# Designing a minibinder for TrmO

The target is tRNA (N6-threonylcarbamoyladenosine(37)-N6)-methyltransferase TrmO from a Phycisphaerae bacterium.

Target sequence: MTTNHLSRRDLLGAGAAVGTCGVLTTLAGGQAKDEPAEEDYSKTVYEVYPVGRIHNKKGKPVQLEIFQKYIPAVHRLEYCSHVMVVWWFHKNDTLKKRSIMKVHPGGNKNNPLTGVFATHSPVRPNLIALTTCKVLSVKDGIVTIDRIDAFDDTPILDLKSAGSRRKTPQKPQPKE

Starting binder sequence: MLQKILDEYRKNIKEGQVTDYLRELFDYVEDNDVSKEEWEEVLEVLQEIYNKNPSDETITNMVDQFIEVVFDELEQ

Co-folded model of the target and the binder:
Amino acid sequence: MTTNHLSRRDLLGAGAAVGTCGVLTTLAGGQAKDEPAEEDYSKTVYEVYPVGRIHNKKGKPVQLEIFQKYIPAVHRLEYCSHVMVVWWFHKNDTLKKRSIMKVHPGGNKNNPLTGVFATHSPVRPNLIALTTCKVLSVKDGIVTIDRIDAFDDTPILDLKSAGSRRKTPQKPQPKE
Amino acid sequence: MLQKILDEYRKNIKEGQVTDYLRELFDYVEDNDVSKEEWEEVLEVLQEIYNKNPSDETITNMVDQFIEVVFDELEQ
């Protein structure tokens, strides 16, 4: 373990320019003991858990199944016109695909090579997808929506309200 | 056989049916053995769908996801 690694947060002091500071405190004769290892911000891991899954079969309503533990979290979602669905490109989850930073959009080399953050590419570092969908109904932990660009059995990571809020809840209505 | 599904798109798919077709095709390739030659035909159909529906983000995003799976299968 190297304690000579420097963190910008740990080194903000007057002796170095604003935003950077050398490890001058480690040179103060051991008076300020370094932590065993400085945390590299780019290597911090954050945990997420699936909160549900997407049902998207031919000829059936598109439905967000919210897992039992999280059903209370959809309380009053039926008053929202739309929901932003945060989901996961789980079918493309490999280290190789997570390392891709640029793509030709549509898999077409005639399109200019473009950074994945400037596209909707499913290959990207964290495989997170966002889709805003119209809320058609909410009942018993099932959110029925109009359409989504996720395939069947795709995990849901989060939901956020979107659009407008109505005064009465959306009644169950099948919609394309 | 997969070839029947692929041929059905080229003959009969109406504008409002493309997402249902993509769902059906994806489910089929997930549940069945598919040869390299068949994966190449899947790729051709997906590219055709993309080119015919360039302004429908649901369709193009579904195709982009599917094409990456197809590339994996073709590369083994």
């Amino acid at each position: 373990m190297t304690t000579n690694h420097l963190s910008r947060r740990d080194l903000l002091g007057a002796g170095a320019a604003v935003g950077t500071c050398g490890v001058l405190t480690t040179l103060a004769g051991g008076q300020a003991k370094d932590e065993p290892a400085e945390e590299d911000y780019s290597k911090t891991v954050y945990e997420v858990y699936p909160v549900g899954r997407i049902h998207n079969k031919k000829g059936k309503p598109v439905q967000l199944e919210i897992f039992q533990k999280y059903i209370p979290a959809v309380h009053r979602l039926e008053y929202c016109s739309h929901v932003m669905v945060v989901w996961w490109f789980h079918k493309n989850d490999t280290l190789k695909k997570r390392s891709i930073m640029k793509v030709h959009p549509g898999g077409n080399k005639n399109n200019p090579l473009t950074g994945v953050f400037a596209t909707h590419s499913p290959v990207r570092p964290n495989l997170i997808a966002l889709t805003t969908c119209k809320v058609l109904s909410v009942k018993d932990g099932i959110v029925t929506i109009d359409r989504i660009d996720a395939f069947d059995d795709t995990p849901i990571l989060d939901l956020k309200s979107a659009g407008s809020r109505r005064k009465t809840p959306q009644k169950p209505q099948p919609k394309e | 056989m997969l070839q029947k599904i692929l041929d059905e798109y080229r003959k009969n798919i109406k504008e409002g049916q493309v997402t249902d077709y993509l769902r059906e095709l994806f489910d089929y390739v997930e549940d069945n053995d598919v040869s390299k030659e068949e994966w190449e035909e899947v790729l051709e159909v997906l590219q055709e769908i993309y080119n015919k529906n360039p302004s429908d983000e649901t369709i193009t995003n579904m195709v982009d996801q599917f094409i990456e799976v197809v590339f994996d299968e073709l590369e083994q």

All structures and binding outcomes here come from computation, and none has been measured.

## Asp20 to Ser

What happens when Asp20, in the binder's second helix, becomes serine?

Predicted binding is essentially unchanged, so the starting design remains the current lead. Aspartate rests against the target's Lys58, whereas the smaller, neutral serine only grazes it. Elsewhere, the binder's Glu68 gains a salt bridge to the target's Lys97. The contact at position 20 appears dispensable.

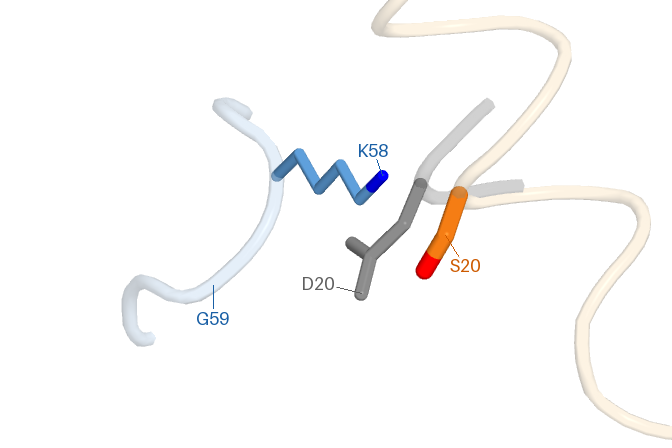
Asp20 to Ser near the target's Lys58 and Gly59, with the old side chain gray, the new one orange and target residues blue. Each close-up shows one of several predicted models, with close polar atoms joined by dashes; only those that persist from model to model count as bonds in the text.

## Asp64 to Ser

How does serine fare in place of Asp64, in the fourth helix?

This variant ranks about level with the current lead and is not kept. Both side chains lie against the target's Pro122. Proline offers no charge to pair with, which may explain why losing the carboxylate matters little.

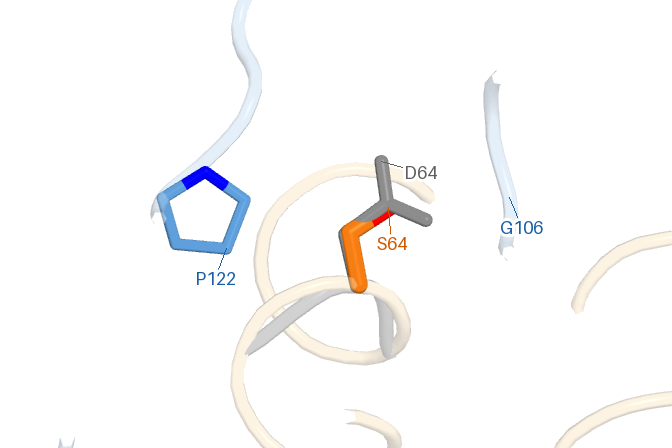
Asp64 to Ser, with the target's Gly106 and Pro122.

## Glu24 to Asp

What does shortening Glu24, in the second helix, to aspartate do?

Affinity is expected to stay much the same, and glutamate is retained. Aspartate still touches the target's Lys58 but loses the salt bridge with it, presumably for lack of reach. That ion pair seems to contribute little.

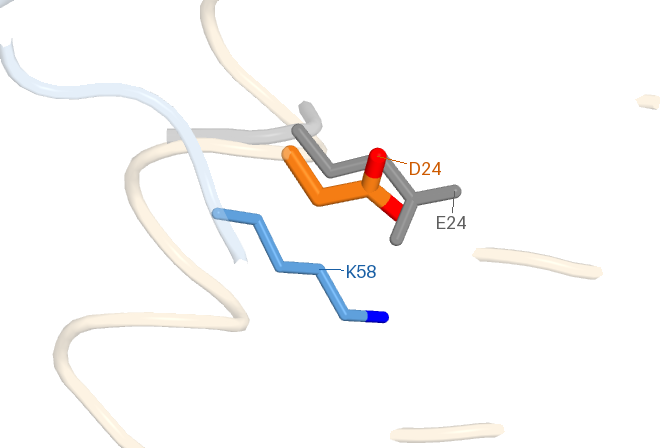
Glu24 to Asp beside the target's Lys58.

## Gln65 to Asn

How does the binder respond when Gln65, in the fourth helix, becomes asparagine?

There is no clear predicted gain or loss, so glutamine stays. It nestles among the target's Trp87, Phe89, Pro122 and Phe151 and hydrogen-bonds to the Asp149 backbone. The shorter amide gives up Trp87 and that bond, but hydrogen-bonds to the target's Asn92, which may compensate.

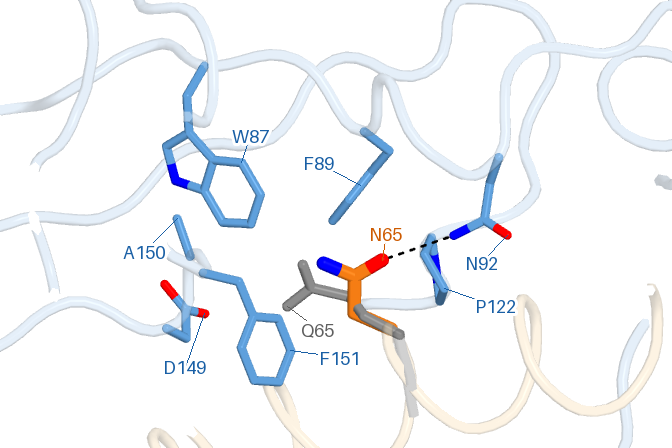
Gln65 to Asn among the target's Trp87, Phe89, Asn92, Pro122, Asp149 and Phe151.

## Phe26 to Glu

What follows from swapping Phe26, in the second helix, for glutamate?

The ranking hardly moves, and the mutation is set aside. Phenylalanine leans on the target's Phe151. Glutamate still touches that ring and adds a salt bridge to the target's Lys91, so an ion pair plausibly offsets the loss of aromatic surface.

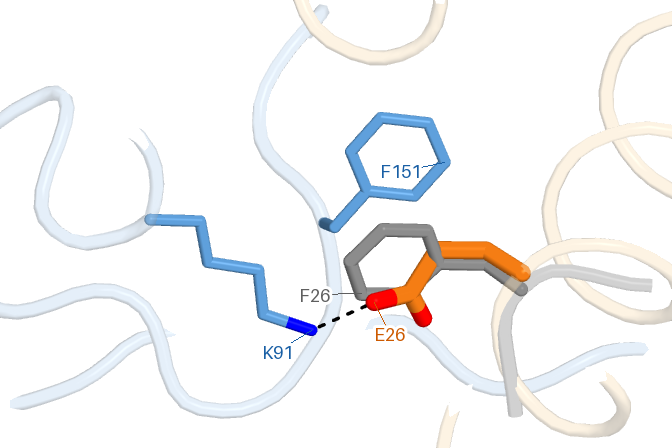
Phe26 to Glu, with the target's Lys91 and Phe151.

## Arg23 to His

What if histidine replaces Arg23 in the second helix?

Predicted binding is about the same, leaving the current lead in place. Histidine preserves arginine's hydrogen bond to the target's Asn56 but trades contact with Lys57 for Phe151. The binder shifts, losing the salt bridge from its Asp27 to the target's Lys57 while its Phe71 meets the target's Gly107. These changes may roughly cancel.

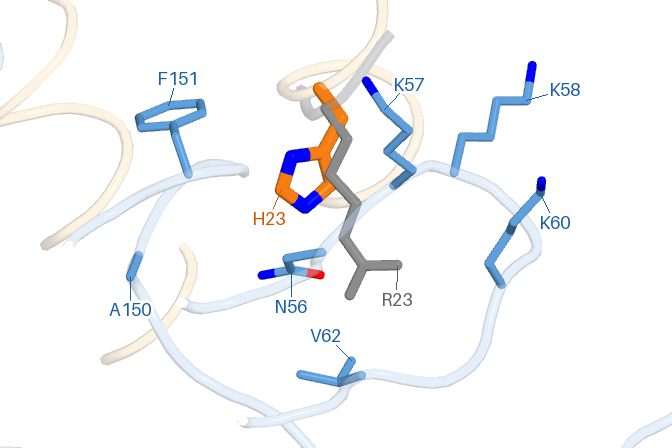
Arg23 to His near the target's Asn56, Lys57 and Phe151.

## Ile59 to Gln

What is the effect of glutamine at Ile59, in the fourth helix?

The variant ranks much like the current lead and is not carried forward. Isoleucine has no lasting target contact, while glutamine reaches the target's Thr131 and Asp149 and hydrogen-bonds to the Thr132 backbone. However, the binder moves, and its second helix loses packing against the target's Lys57 and Lys58, apparently balancing the additions.

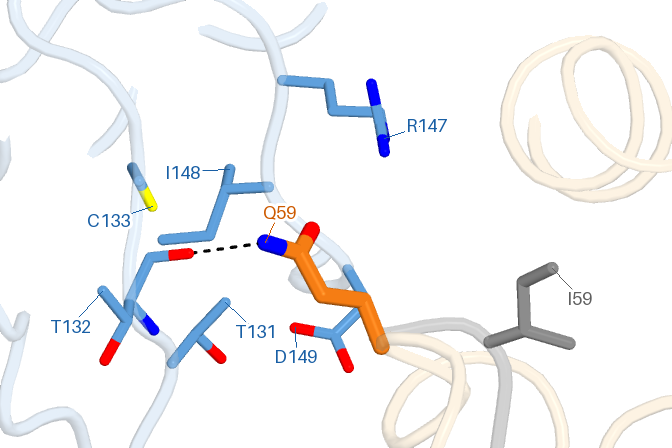
Ile59 to Gln near the target's Thr131, Thr132 and Asp149, with the old binder overlaid on the new pose.

## Leu22 to Ala

What comes of trimming Leu22, in the second helix, to alanine?

The mutation is predicted to impair binding, so leucine stays. Either residue only brushes the target's Phe151, and the contacts do not explain the loss. Leucine's bulk may instead support the binder's own helical packing.

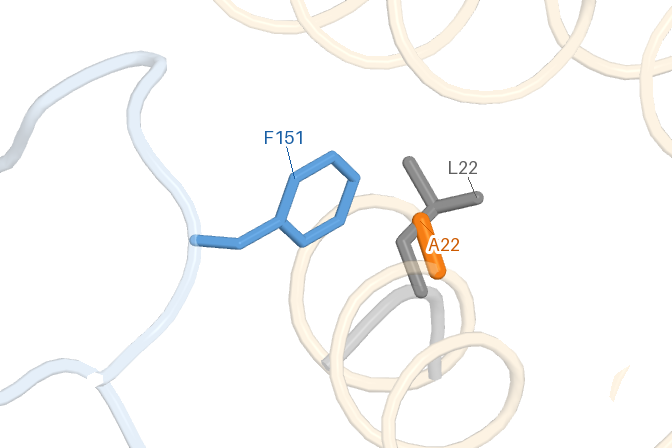
Leu22 to Ala near the target's Phe151.

## Gln65 to Arg

How does arginine do in place of Gln65?

It ranks worse than the current lead and is dropped. Arginine keeps the contacts with the target's Trp87, Phe89, Pro122 and Phe151, but hydrogen-bonds to His90 and Thr154 instead of the Asp149 backbone. Asparagine also lacks that backbone bond without a penalty, so the likelier problem is a long, charged group in a largely aromatic site.

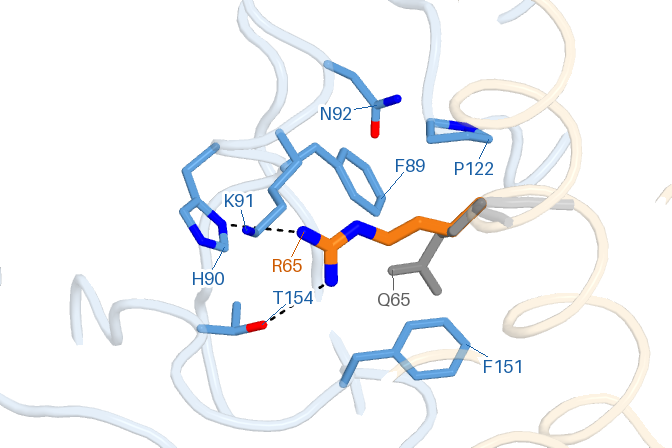
Gln65 to Arg among the target's Phe89, His90, Pro122, Phe151 and Thr154.

## Leu22 to Met

What about methionine at Leu22?

Predicted binding is effectively unchanged, and the mutation is not adopted. Like leucine and alanine, methionine makes only glancing contact with the target's Phe151. Its tolerance fits the idea that this position needs hydrophobic bulk for the binder's own structure.

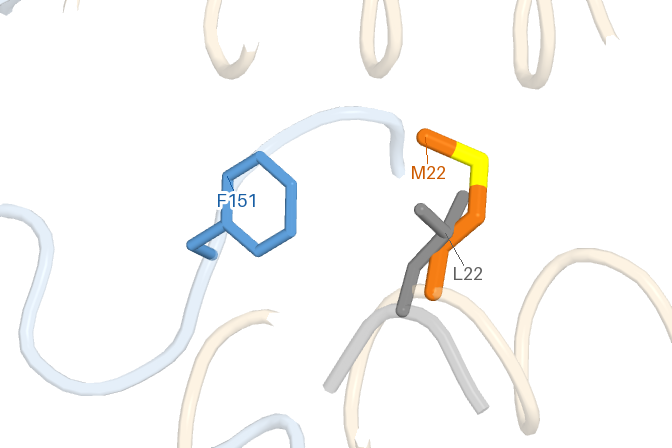
Leu22 to Met near the target's Phe151.

## Asp56 to Leu

What happens if the binder's Asp56, in the loop before the fourth helix, becomes leucine?

This is expected to reduce affinity, so aspartate is kept. It forms a salt bridge with the target's Arg147, whereas uncharged leucine finds no stable partner. The binder also shifts, and its Gln65 leaves the target's Trp87. The ion pair probably helps hold the binder in position.

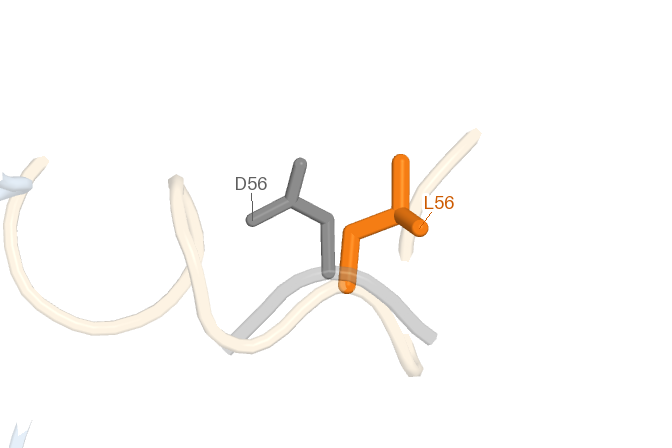
Asp56 to Leu, with the old binder overlaid on the new pose and no target residue near enough to draw.

## Glu68 to Phe

What does phenylalanine do in place of Glu68, in the fourth helix?

The result is a predicted gain, and this variant becomes the current lead. Glutamate touches the target's Val123 and hydrogen-bonds to Lys97 through its own backbone. Phenylalanine preserves both and also lies against the target's Pro122. A ring likely suits this nonpolar proline and valine surface better than a carboxylate does.

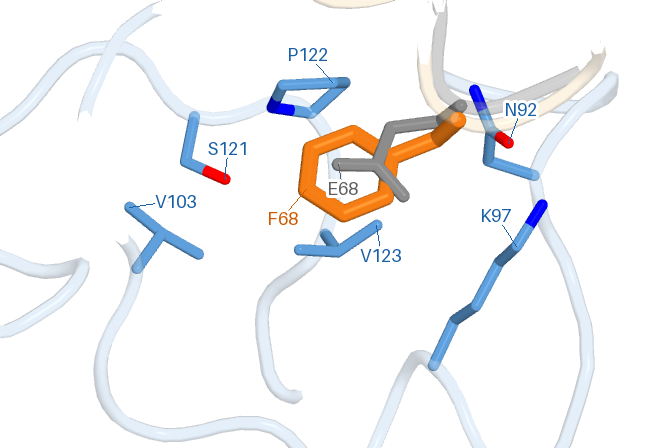
Glu68 to Phe, with the target's Lys97, Pro122 and Val123.

## Val69 to Gly

With Phe68 in place, what if the neighboring Val69 becomes glycine?

Predicted binding is reduced, and valine stays. Valine only skims the target's Lys91, Asn92 and Lys97. The glycine backbone takes over the hydrogen bond to Lys97 from the binder's Phe68, and the binder's Gln65 loses a backbone bond to Asn92. Glycine's flexibility may loosen this stretch of helix.

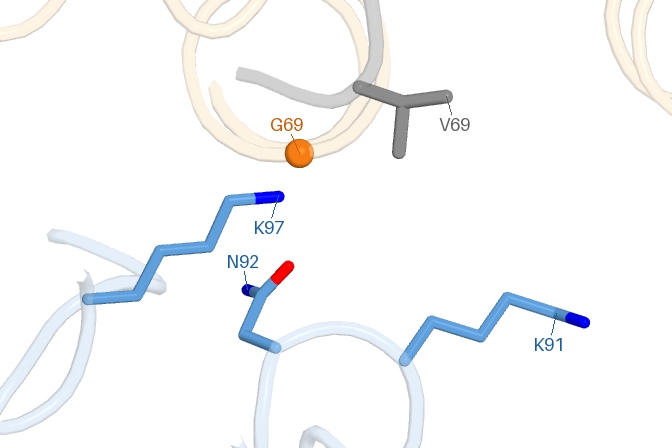
Val69 to Gly near the target's Lys91, Asn92 and Lys97.

## Thr58 to Ile

How does isoleucine fare at the binder's Thr58, early in the fourth helix?

It ranks about even with the current lead and is left out. Threonine sits against the target's Arg147 and Asp149, and isoleucine extends this to Ile148. Farther along, the binder's backbone bonds to the target's Asn92 and Lys97 disappear, perhaps offsetting the added hydrophobic contact.

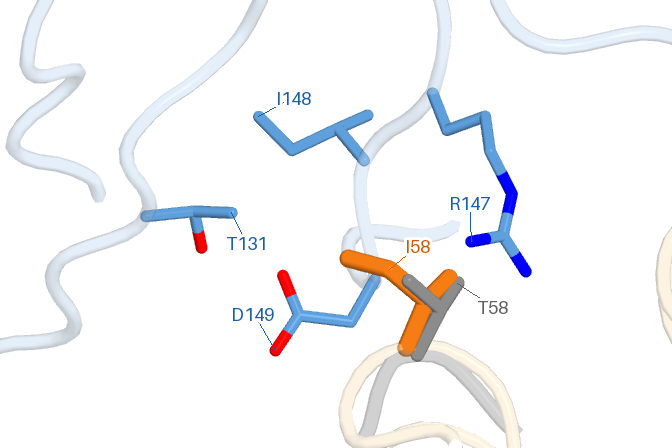
Thr58 to Ile beside the target's Arg147, Ile148 and Asp149.

## Arg23 to Lys

What results from exchanging Arg23 for lysine?

This mutation is predicted to improve binding and joins Phe68 in the current lead. Lysine, like arginine, hydrogen-bonds to the target's Asn56 and rests against Asn56 and Lys57, so the contacts do not account for the gain. Histidine also keeps the Asn56 bond without an advantage, though it was tried before Phe68 was present.

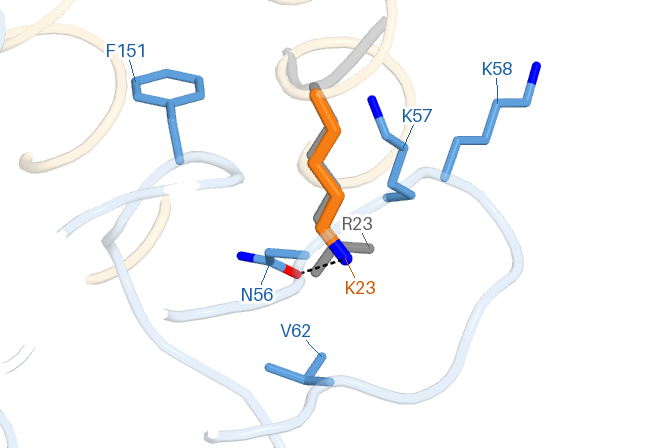
Arg23 to Lys near the target's Asn56 and Lys57.

## Trp39 to Tyr

What changes when Trp39, in the third helix, becomes tyrosine?

Predicted binding stays about where it was, and tryptophan is retained. Neither aromatic residue makes sustained contact with the target, consistent with a position outside the interface.

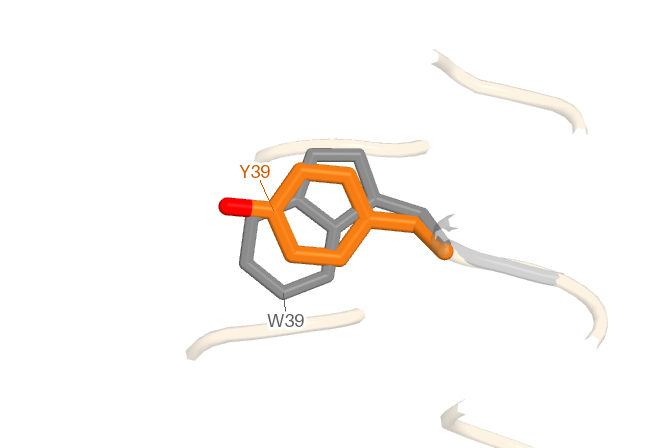
Trp39 to Tyr, with the old binder overlaid on the new pose and no target residue within drawing range.

## The final design

The best design carries Glu68 to Phe and Arg23 to Lys. It ranks far better than the starting binder, and its interface is predicted with confidence.

Final binder sequence: MLQKILDEYRKNIKEGQVTDYLKELFDYVEDNDVSKEEWEEVLEVLQEIYNKNPSDETITNMVDQFIFVVFDELEQ

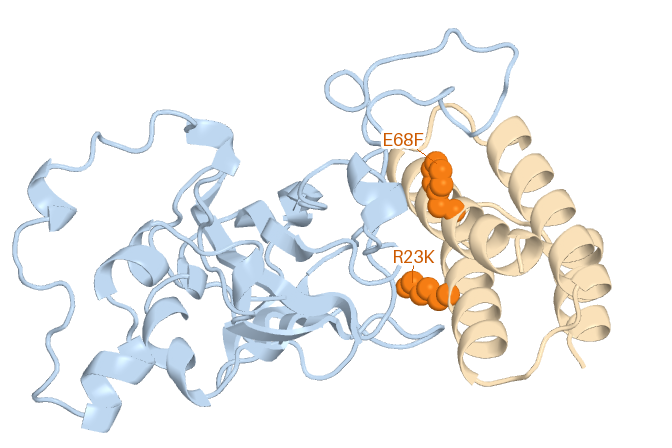
The final complex, with the target pale blue, the binder pale orange and the side chains that differ from the start as orange spheres.

## What this target wants from a binder

The predictions favor a fourth helix that covers the target's nonpolar surface. Phenylalanine at binder position 68 suits the target's Pro122 and Val123, and a neutral amide at 65 suits the site around Phe89 and Phe151. The binder's Phe26, Met62 and Phe66 also meet Phe151, and its Asn61 hydrogen-bonds to the target's His120 and Asp149. Of these supporting residues, only Phe26 was varied, and it tolerates glutamate.

Among polar contacts, the predictions favor aspartate at binder position 56, paired with the target's Arg147, and lysine at 23, beside the target's Asn56. The binder's Asp27, Glu30 and Asp72 pair with the target's Lys57, Lys91 and Lys97, respectively, but their importance is untested. Positions 20, 24 and 64 accept smaller polar residues.

The substitutions to avoid, on these predictions, are arginine at 65, leucine at 56, alanine at 22 and glycine at 69. Positions 22 and 69 seem to need hydrophobic side chains even though they scarcely reach the target. Extra contacts, as at 58 and 59, need not improve predicted binding when others are lost along the way.